# Shaping a minibinder against Trichuris major sperm protein

An arginine stands on a strand of Trichuris major sperm protein, with a second arginine right beside it. Loops carrying aspartates and hydrophobic side chains lie nearby. What should an 88-residue helical minibinder offer such a surface?

Target sequence: MAKQMPADIKTEPLDKLYFNAPFKEKKNYKIAVTNTGAKPLAWCVKSTNVSRISFDPSAGVLDANETFMFTAVTEVFEPTPENLKQDQITIEWILAPDGEGRKFNREWMQRDVIVRRKHITVFYNP

Starting binder: NSKRKISLEEFREIMTEEYNKEAESFAKDTGDKKIAKSFLEFLKEFIEENVEELYEEQKDKYSVDELRELHRQYGEDLRDYFVRKYLR

Modelled complex:
């Protein structure tokens, strides 16, 4: 019955990301992710605002103790009180499956495995 | 942040306390006593099968407060796994 728990990740920023005005051009924010464990992790990332926030890359594999940086990219938008509400970035990860290469496969997240999640809150400063 | 050597028994107590909080939350949310009991038993089994390995992995990496937060997060992830595997 027991399933192996994926080791924790560390992120920079820890839990909050601030996007500052002006919102008249695309902006790139680097997010660092560190696998604190001894086993490889497969990770992916998503946001609650898919039209505004995208990621490059949006998934990958982290070796033991590896730190990797991905980019959160914000689109141009016209700020209003309604569209400046908080968004959330979620990083999901599992133990990388043995013998299946390093190209992330979305199907890996659908298996009988423990999926871990970490959230970073996105704040907009007008 | 008081970082000191934590015993295996203290570590087990942290896991138990945090997972009991999640089990109680789940029982409240589901309203089904049988399913709630099943989740509690799943968490107890997870502790018994993993506590020693997790202790060795985590005892020197985290403060007590960090361990509580980590295992609060584990509780949420284990609940999601339980729901996905046994209720869907």
């Amino acid at each position: 019955m027991a399933k192996q728990m994926p080791a924790d990740i560390k992120t920079e920023p820890l839990d909050k990301l601030y996007f500052n005005a002006p919102f008249k051009e695309k902006k790139n924010y680097k997010i660092a992710v560190t696998n604190t464990g001894a086993k490889p992790l497969a990770w992916c990332v998503k946001s609650t605002n898919v039209s505004r926030i995208s990621f490059d890359p949006s998934a990958g594999v982290l070796d033991a103790n590896e730190t990797f940086m991905f980019t959160a990219v914000t689109e141009v938008f016209e700020p209003t009180p309604e569209n400046l509400k908080q968004d959330q970035i979620t990083i999901e990860w599992i133990l990388a499956p043995d013998g299946e290469g390093r190209k992330f496969n979305r199907e890996w997240m659908q298996r009988d495995v423990i999926v871990r999640r970490k959230h970073i809150t996105v704040f907009y400063n007008p | 942040n008081s970082k000191r050597k934590i015993s295996l028994e203290e570590f087990r107590e942290i896991m138990t306390e945090e997972y009991n909080k999640e089990a109680e939350s789940f029982a409240k949310d589901t309203g089904d006593k049988k399913i709630a009991k099943s989740f509690l038993e799943f968490l107890k089994e997870f502790i018994e099968e993993n506590v020693e390995e997790l202790y060795e992995e985590q005892k020197d990496k985290y403060s007590v407060d960090e361990l509580r937060e980590l295992h609060r997060q584990y509780g949420e992830d284990l609940r999601d796994y339980f729901v996905r595997k046994y209720l869907r």

All structures and binding effects here are computed predictions, not laboratory measurements.

At the start, binder helix 3 runs along the target's Asp112 to Arg117, while helix 2 meets its N-terminus. Each design mutates the template, the best binder so far, and is compared with it.

## F42Y+D80E+K85E

Could F42Y+D80E+K85E weaken the interaction with the target? Yes, weaker binding is predicted. On helix 3, the longer Glu80 loses Asp80's salt bridge to target Arg117, and Glu85 replaces a salt bridge to target Asp112 with a like-charge encounter. On helix 2, Tyr42 lets go of target Met1. The spoiled charge pairs are plausible causes.

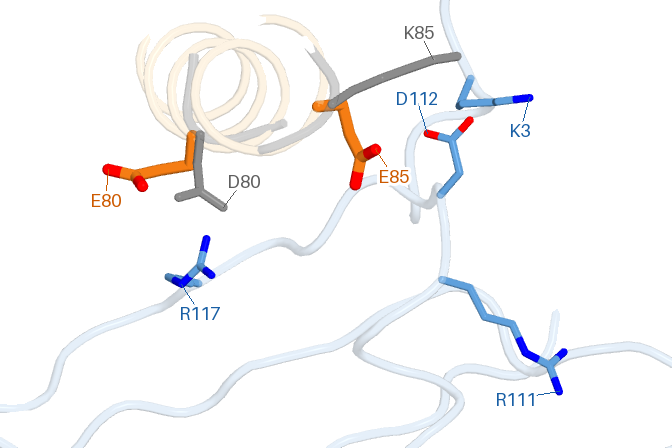
K85E and D80E, with old side chains in gray, new ones in orange, and target residues, including Asp112 and Arg117, in blue. Throughout, dashed lines are the polar contacts of just the one model drawn; the text counts only contacts that most of the models share.

## F42Q+E49A+Y62D+L78F

True or false: would F42Q+E49A+Y62D+L78F outperform the template? False, it is predicted to fall far behind. Gln42 leaves target Met1, Ala49 cannot keep the hydrogen bond to the target's Ala2 backbone, and Asp62 loses a faint loop contact. The bulkier Phe78 rests on target Ile114 instead of Met5. Together these probably loosen the hold on the target's N-terminus.

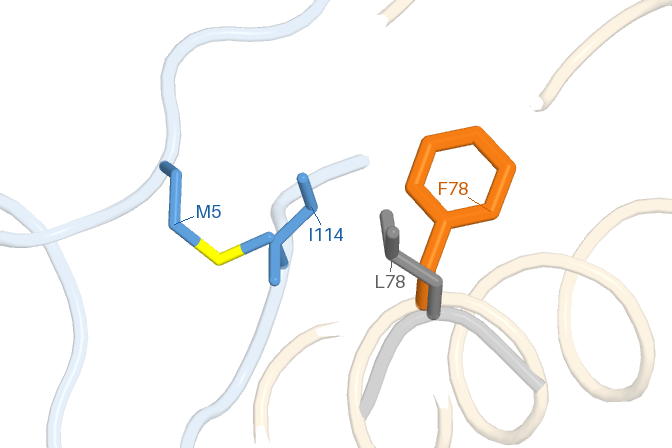
L78F beside target Met5 and Ile114.

## E49W+Y74W

Should we expect E49W+Y74W to bind worse than the template? Yes, worse in the model. Trp49 trades the hydrogen bond to target Ala2 for packing against Met1. Trp74 still lies against target Met5 and Arg116 and adds a hydrogen bond to Asp8, but binder Leu70 loses Asp8. Two large rings may be awkward to accommodate.

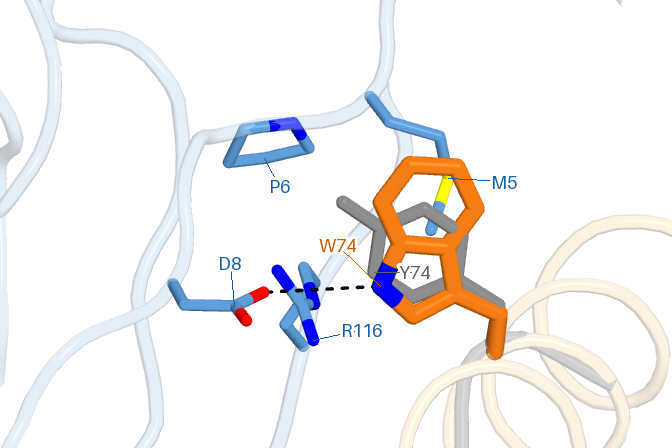
Y74W among target Met5, Pro6, Asp8 and Arg116.

## E45K+Y74V

Could E45K+Y74V weaken the interaction? Unlikely; it is predicted to strengthen it. Position 45 on helix 2 only grazes target Met1, before and after. Val74 on helix 3 keeps target Met5 but gives up the tyrosine's packing on Arg116. A smaller side chain may relieve crowding, though the charge reversal at 45 could also contribute. Both mutations enter the template.

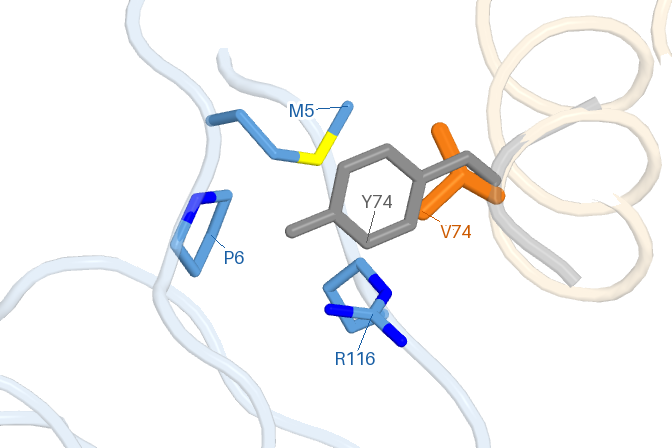
Y74V near target Met5, Pro6 and Arg116.

## N50Q+L54E+Q58R

True or false: would N50Q+L54E+Q58R outperform the template? True, according to the prediction. Along helix 2, Gln50 slips off the target and Glu54 brushes its Met5. Arg58 forms a new salt bridge with target Asp8, despite the nearby positive Arg116.

Elsewhere, binder Tyr62 gains a hydrogen bond to target Asp8, and binder Gln73 reaches target Arg117 and His119. These gains plausibly outweigh lost contacts from binder Glu49, Lys61 and Leu70. All three mutations carry forward.

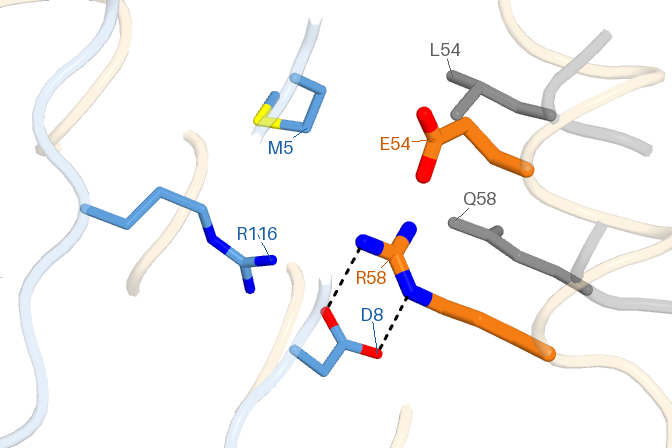
Q58R and L54E with target Met5, Asp8 and Arg116.

## K61H+L70Y+V74Y+Y81H

Should K61H+L70Y+V74Y+Y81H bind worse than the template? Yes, far worse by prediction, and the model cannot place it reliably. Binder Tyr81 had packed against target Ala2, Asp112, Val113 and Ile114 and hydrogen-bonded to Asp112; the other three positions made only light contact. A smaller, more polar histidine may cover that patch poorly, while two added tyrosines may crowd helix 3.

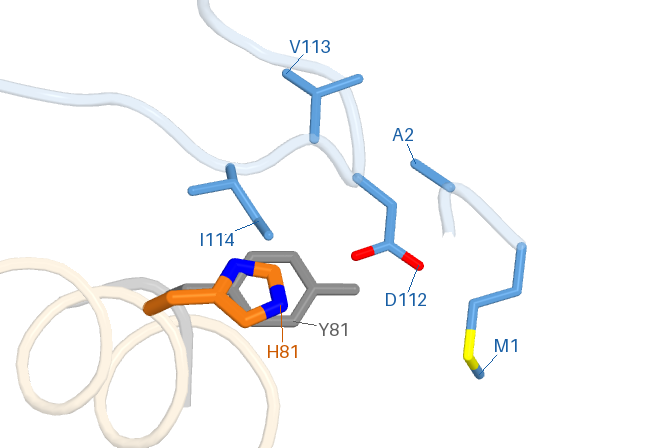
Y81H with target Ala2, Asp112, Val113 and Ile114.

## K45D+F46V+R58M+D80L

Could K45D+F46V+R58M+D80L weaken the interaction? Yes, a large loss is predicted. Neutral Met58 and Leu80 cannot form the salt bridges to target Asp8 and Arg117, although Leu80 still touches the arginine. The shorter Asp45 and Val46 scarcely reach target Met1 and Met5. Charge pairing and hydrophobic packing both appear to suffer.

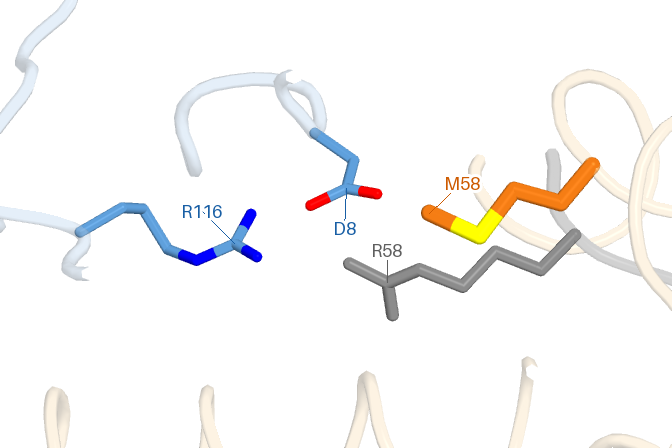
R58M near target Asp8 and Arg116.

## F42W+R58L

True or false: would F42W+R58L outperform the template? False, it is expected to underperform. Trp42 loses target Met1. Leu58 removes the repulsion from target Arg116, but also the salt bridge to Asp8, and binder Tyr62 loses its hydrogen bond there. The attraction to Asp8 seems worth the nearby like charge.

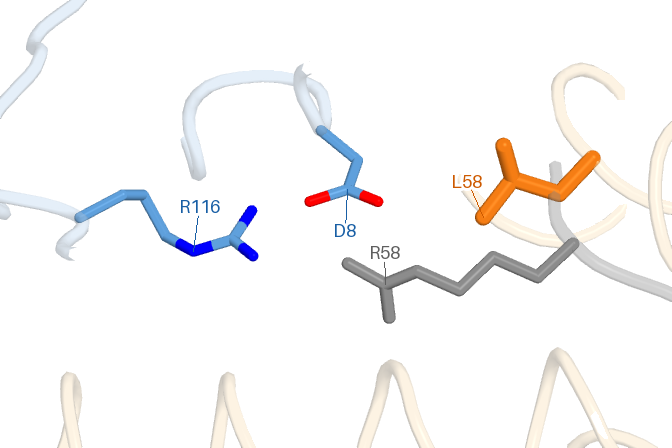
R58L beside target Asp8 and Arg116.

## F42Y+D77N

Would we expect F42Y+D77N to bind worse? Yes, much worse in the model. Tyr42 again leaves target Met1. On helix 3, Asp77 had held target Arg117 by both a salt bridge and a backbone hydrogen bond; Asn77 contacts only Arg116, and binder Gln73 disengages too. Asparagine keeps the size but drops the charge, suggesting that these arginines favor an acid.

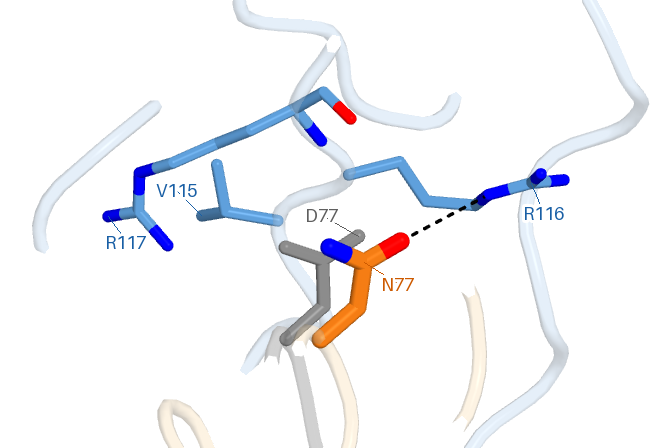
D77N with target Val115, Arg116 and Arg117.

## K45H+Q73E+D77T

Could K45H+Q73E+D77T weaken the interaction? Yes, the predicted drop is steep. Thr77 merely leans on target Arg116, losing both bonds to Arg117. Glu73 gives up the hydrogen bond to target His119, and His45 leaves Met1. An acid at 73 does not appear to make up for the one removed at 77.

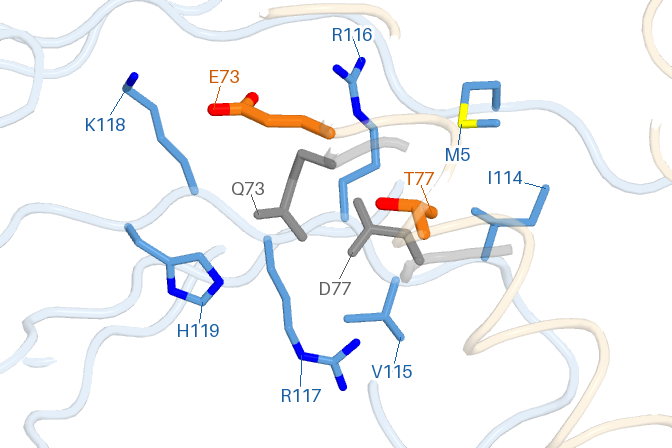
D77T and Q73E along the target from Ile114 to His119.

## F46M+L70R+Y86M

True or false: would F46M+L70R+Y86M outperform the template? False, the model ranks it lower. Met46 shifts from target Met5 to Ala2, and Met86 loses a glancing contact with Met1. Arg70 gains a salt bridge to target Asp8 but sits near Arg116, while binder Gln73 loses its contacts. The extra bridge apparently cannot repay these losses.

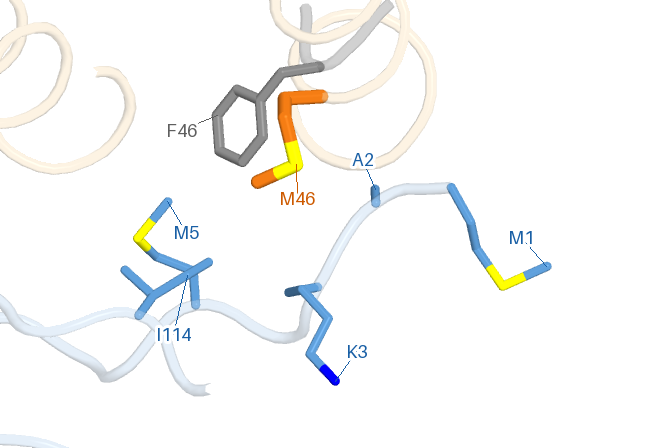
F46M near target Ala2, Met5 and Ile114.

## F46L+R58Q+Y62T+L78D

Should F46L+R58Q+Y62T+L78D bind worse than the template? Yes, far worse is the prediction, with no dependable binding position. Binder Arg58 and Tyr62, both bonded to target Asp8, disappear together, as does the Phe46 ring against Met5. Asp78 would also put a charge beside hydrophobic target Met5 and Ile114. Any of these could contribute.

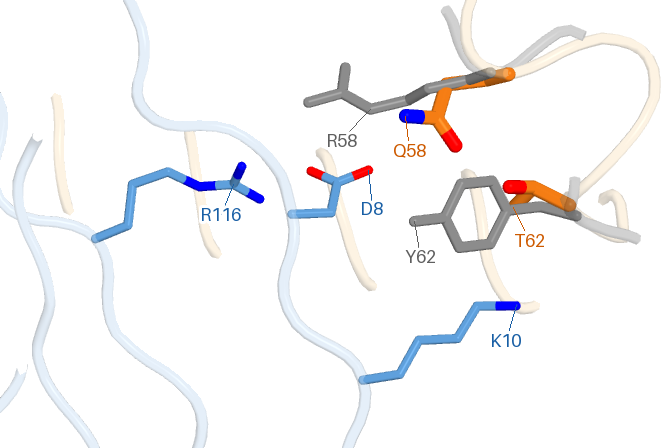
R58Q and Y62T, laid onto the template's pose, with target Asp8, Lys10 and Arg116.

## E54S+K61Y+L70F+Y86F

Could E54S+K61Y+L70F+Y86F weaken the interaction? Yes, severely in the model. Ser54, Tyr61 and Phe86 lose their light contacts, while Phe70 presses against target Asp8 and Arg116. The binder shifts, and its Arg58 loses the salt bridge to Asp8. The larger ring at 70 may be displacing a more useful partner.

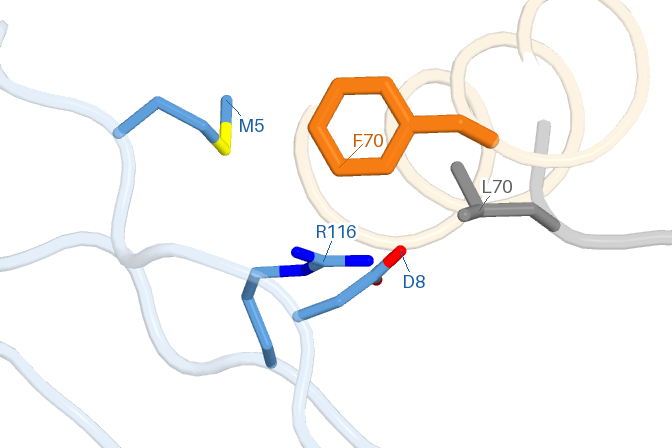
L70F near target Met5, Asp8 and Arg116.

## K61Y+L70M+L78F+Y86V

True or false: would K61Y+L70M+L78F+Y86V outperform the template? False, predicted binding is much poorer. Tyr61 and Val86 lose touch, while Met70 packs against target Asp8 and Phe78 against Met5 and Ile114. Yet binder Gln73, Arg84 and Lys85 lose their bonds to target His119, Arg111 and Asp112. Added bulk may unsettle the polar contacts along helix 3.

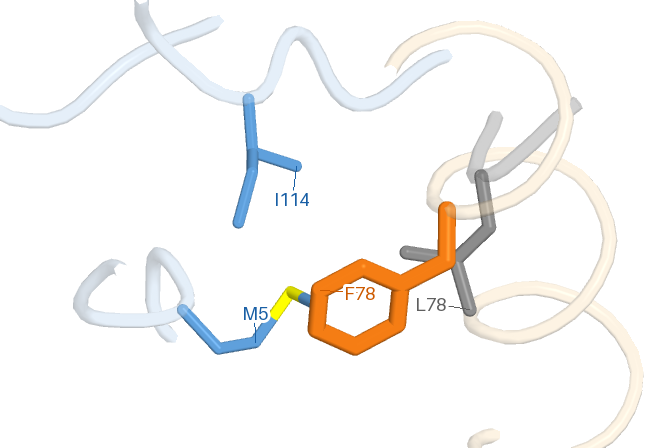
L78F with target Met5 and Ile114.

## F42Q+K45L+R84V

Should we expect F42Q+K45L+R84V to bind worse? Yes, the calculation puts it below the template. Gln42 keeps target Met1 this time and hydrogen-bonds to its backbone, while Leu45 draws back. Val84 has neither arginine's reach nor its donors, so the hydrogen bonds to the target backbone at Arg111 and Val113 vanish, a likely cost.

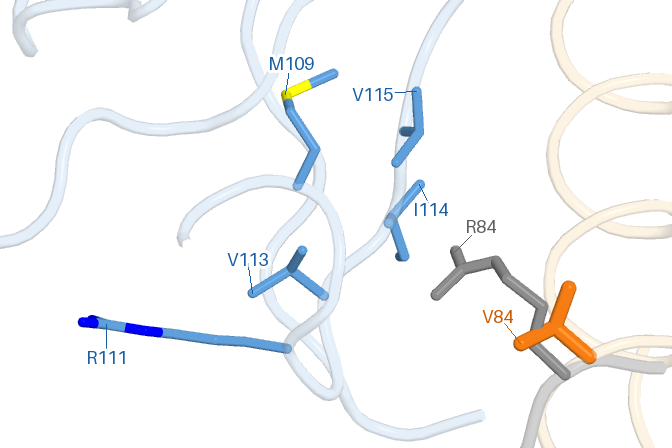
R84V near target Arg111, Val113 and Val115.

## E54S+D77E

Could E54S+D77E weaken the interaction? Yes, it is expected to. Ser54 loses a faint contact with target Met5. Glu77 keeps the hydrogen bond to the target's Arg117 backbone and forms its salt bridge with Arg116 instead, but binder Gln73 comes away. The longer acid may alter the spacing, although Ser54 could share the cost.

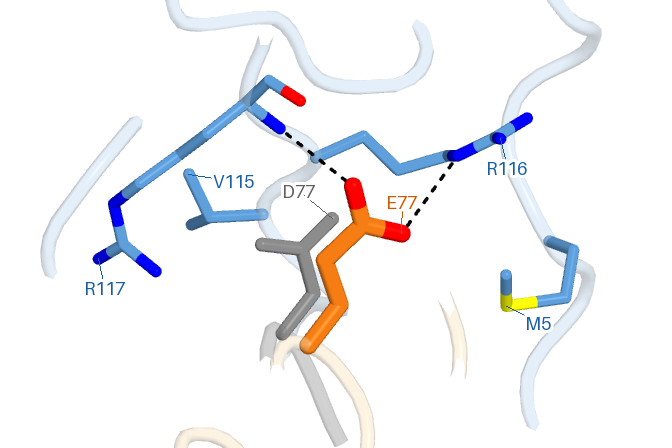
D77E beside target Val115, Arg116 and Arg117.

## R58Q+D80Y+K85F

True or false: would R58Q+D80Y+K85F outperform the template? False, weaker binding is computed. Salt bridges to target Asp8, Arg117 and Asp112 all go. Tyr80 lies against target Val115 and Arg117, and Phe85 against Arg111 and Asp112, but aromatic packing seems a poor substitute for complementary charge here.

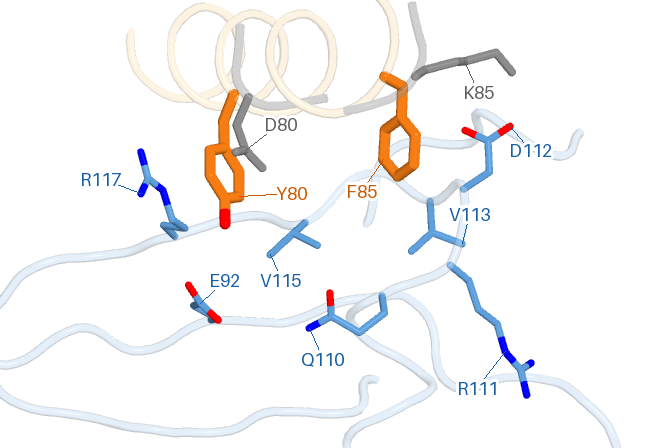
K85F and D80Y with target Arg111, Asp112, Val115 and Arg117.

## I6V+Y19F+T30I+R72P

Should I6V+Y19F+T30I+R72P bind worse than the template? No, it is predicted to bind better. Position 6 lies in a loop, 19 and 30 in helix 1, and 72 in helix 3; none holds steady contact with the target before or after.

Elsewhere, binder Glu54 packs against target Met5, binder Lys61 regains a hydrogen bond to the target's Thr36 backbone, and binder Asp77 moves its salt bridge from target Arg117 to Arg116. The contacts do not clearly explain the gain, especially as proline usually disturbs helices. All four mutations are kept.

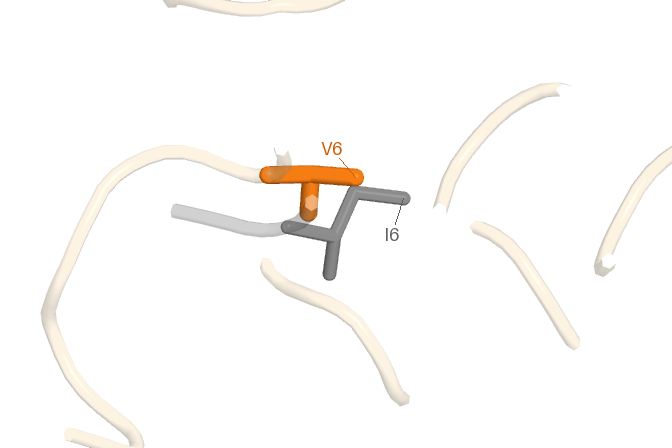
I6V, with no target residue close enough to be drawn.

## What this target wants

The best design combines E45K+Y74V, N50Q+L54E+Q58R and I6V+Y19F+T30I+R72P. It is predicted to bind far better than the starting binder, with a confidently modelled interface.

Final binder: NSKRKVSLEEFREIMTEEFNKEAESFAKDIGDKKIAKSFLEFLKKFIEEQVEEEYEERKDKYSVDELRELHPQVGEDLRDYFVRKYLR

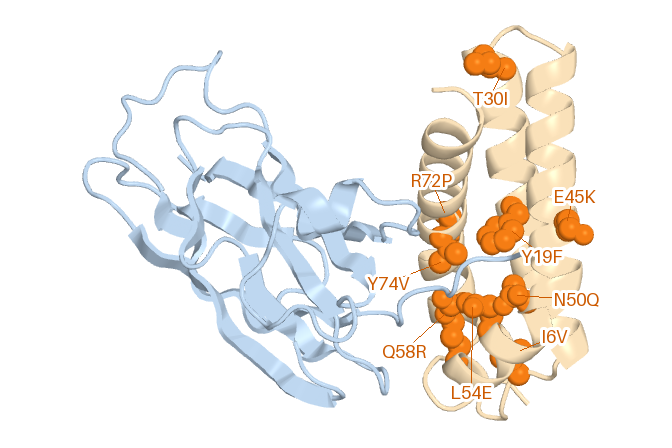
The whole final complex, with the target in pale blue, the binder in pale orange, and side chains that differ from the start as orange spheres.

Because the mutations come in groups, single-position preferences are inferences. The predictions favor matched charges along binder helix 3: short acids, Asp77 and Asp80, facing the target's Arg116 and Arg117, and Lys85 facing its Asp112. Binder Gln73 supplies a hydrogen bond to target His119, Arg84 donates to the target backbone, and Tyr81 covers the target's Asp112 to Ile114.

Toward the target's N-terminus, they favor binder Arg58 and Tyr62 bonded to Asp8, with Lys61 reaching the target's Thr36 backbone. Binder Phe46 and Leu78 give target Met5 hydrophobic company, while Leu70 and Val74 keep the neighboring surface modest in size.

The predictions argue against neutralizing or reversing the paired charges, lengthening the two aspartates, replacing binder Phe42 or Phe46, and putting aromatic bulk at binder positions 70, 74 or 78. Added packing does not appear to compensate when it comes at the expense of the salt bridges and hydrogen bonds.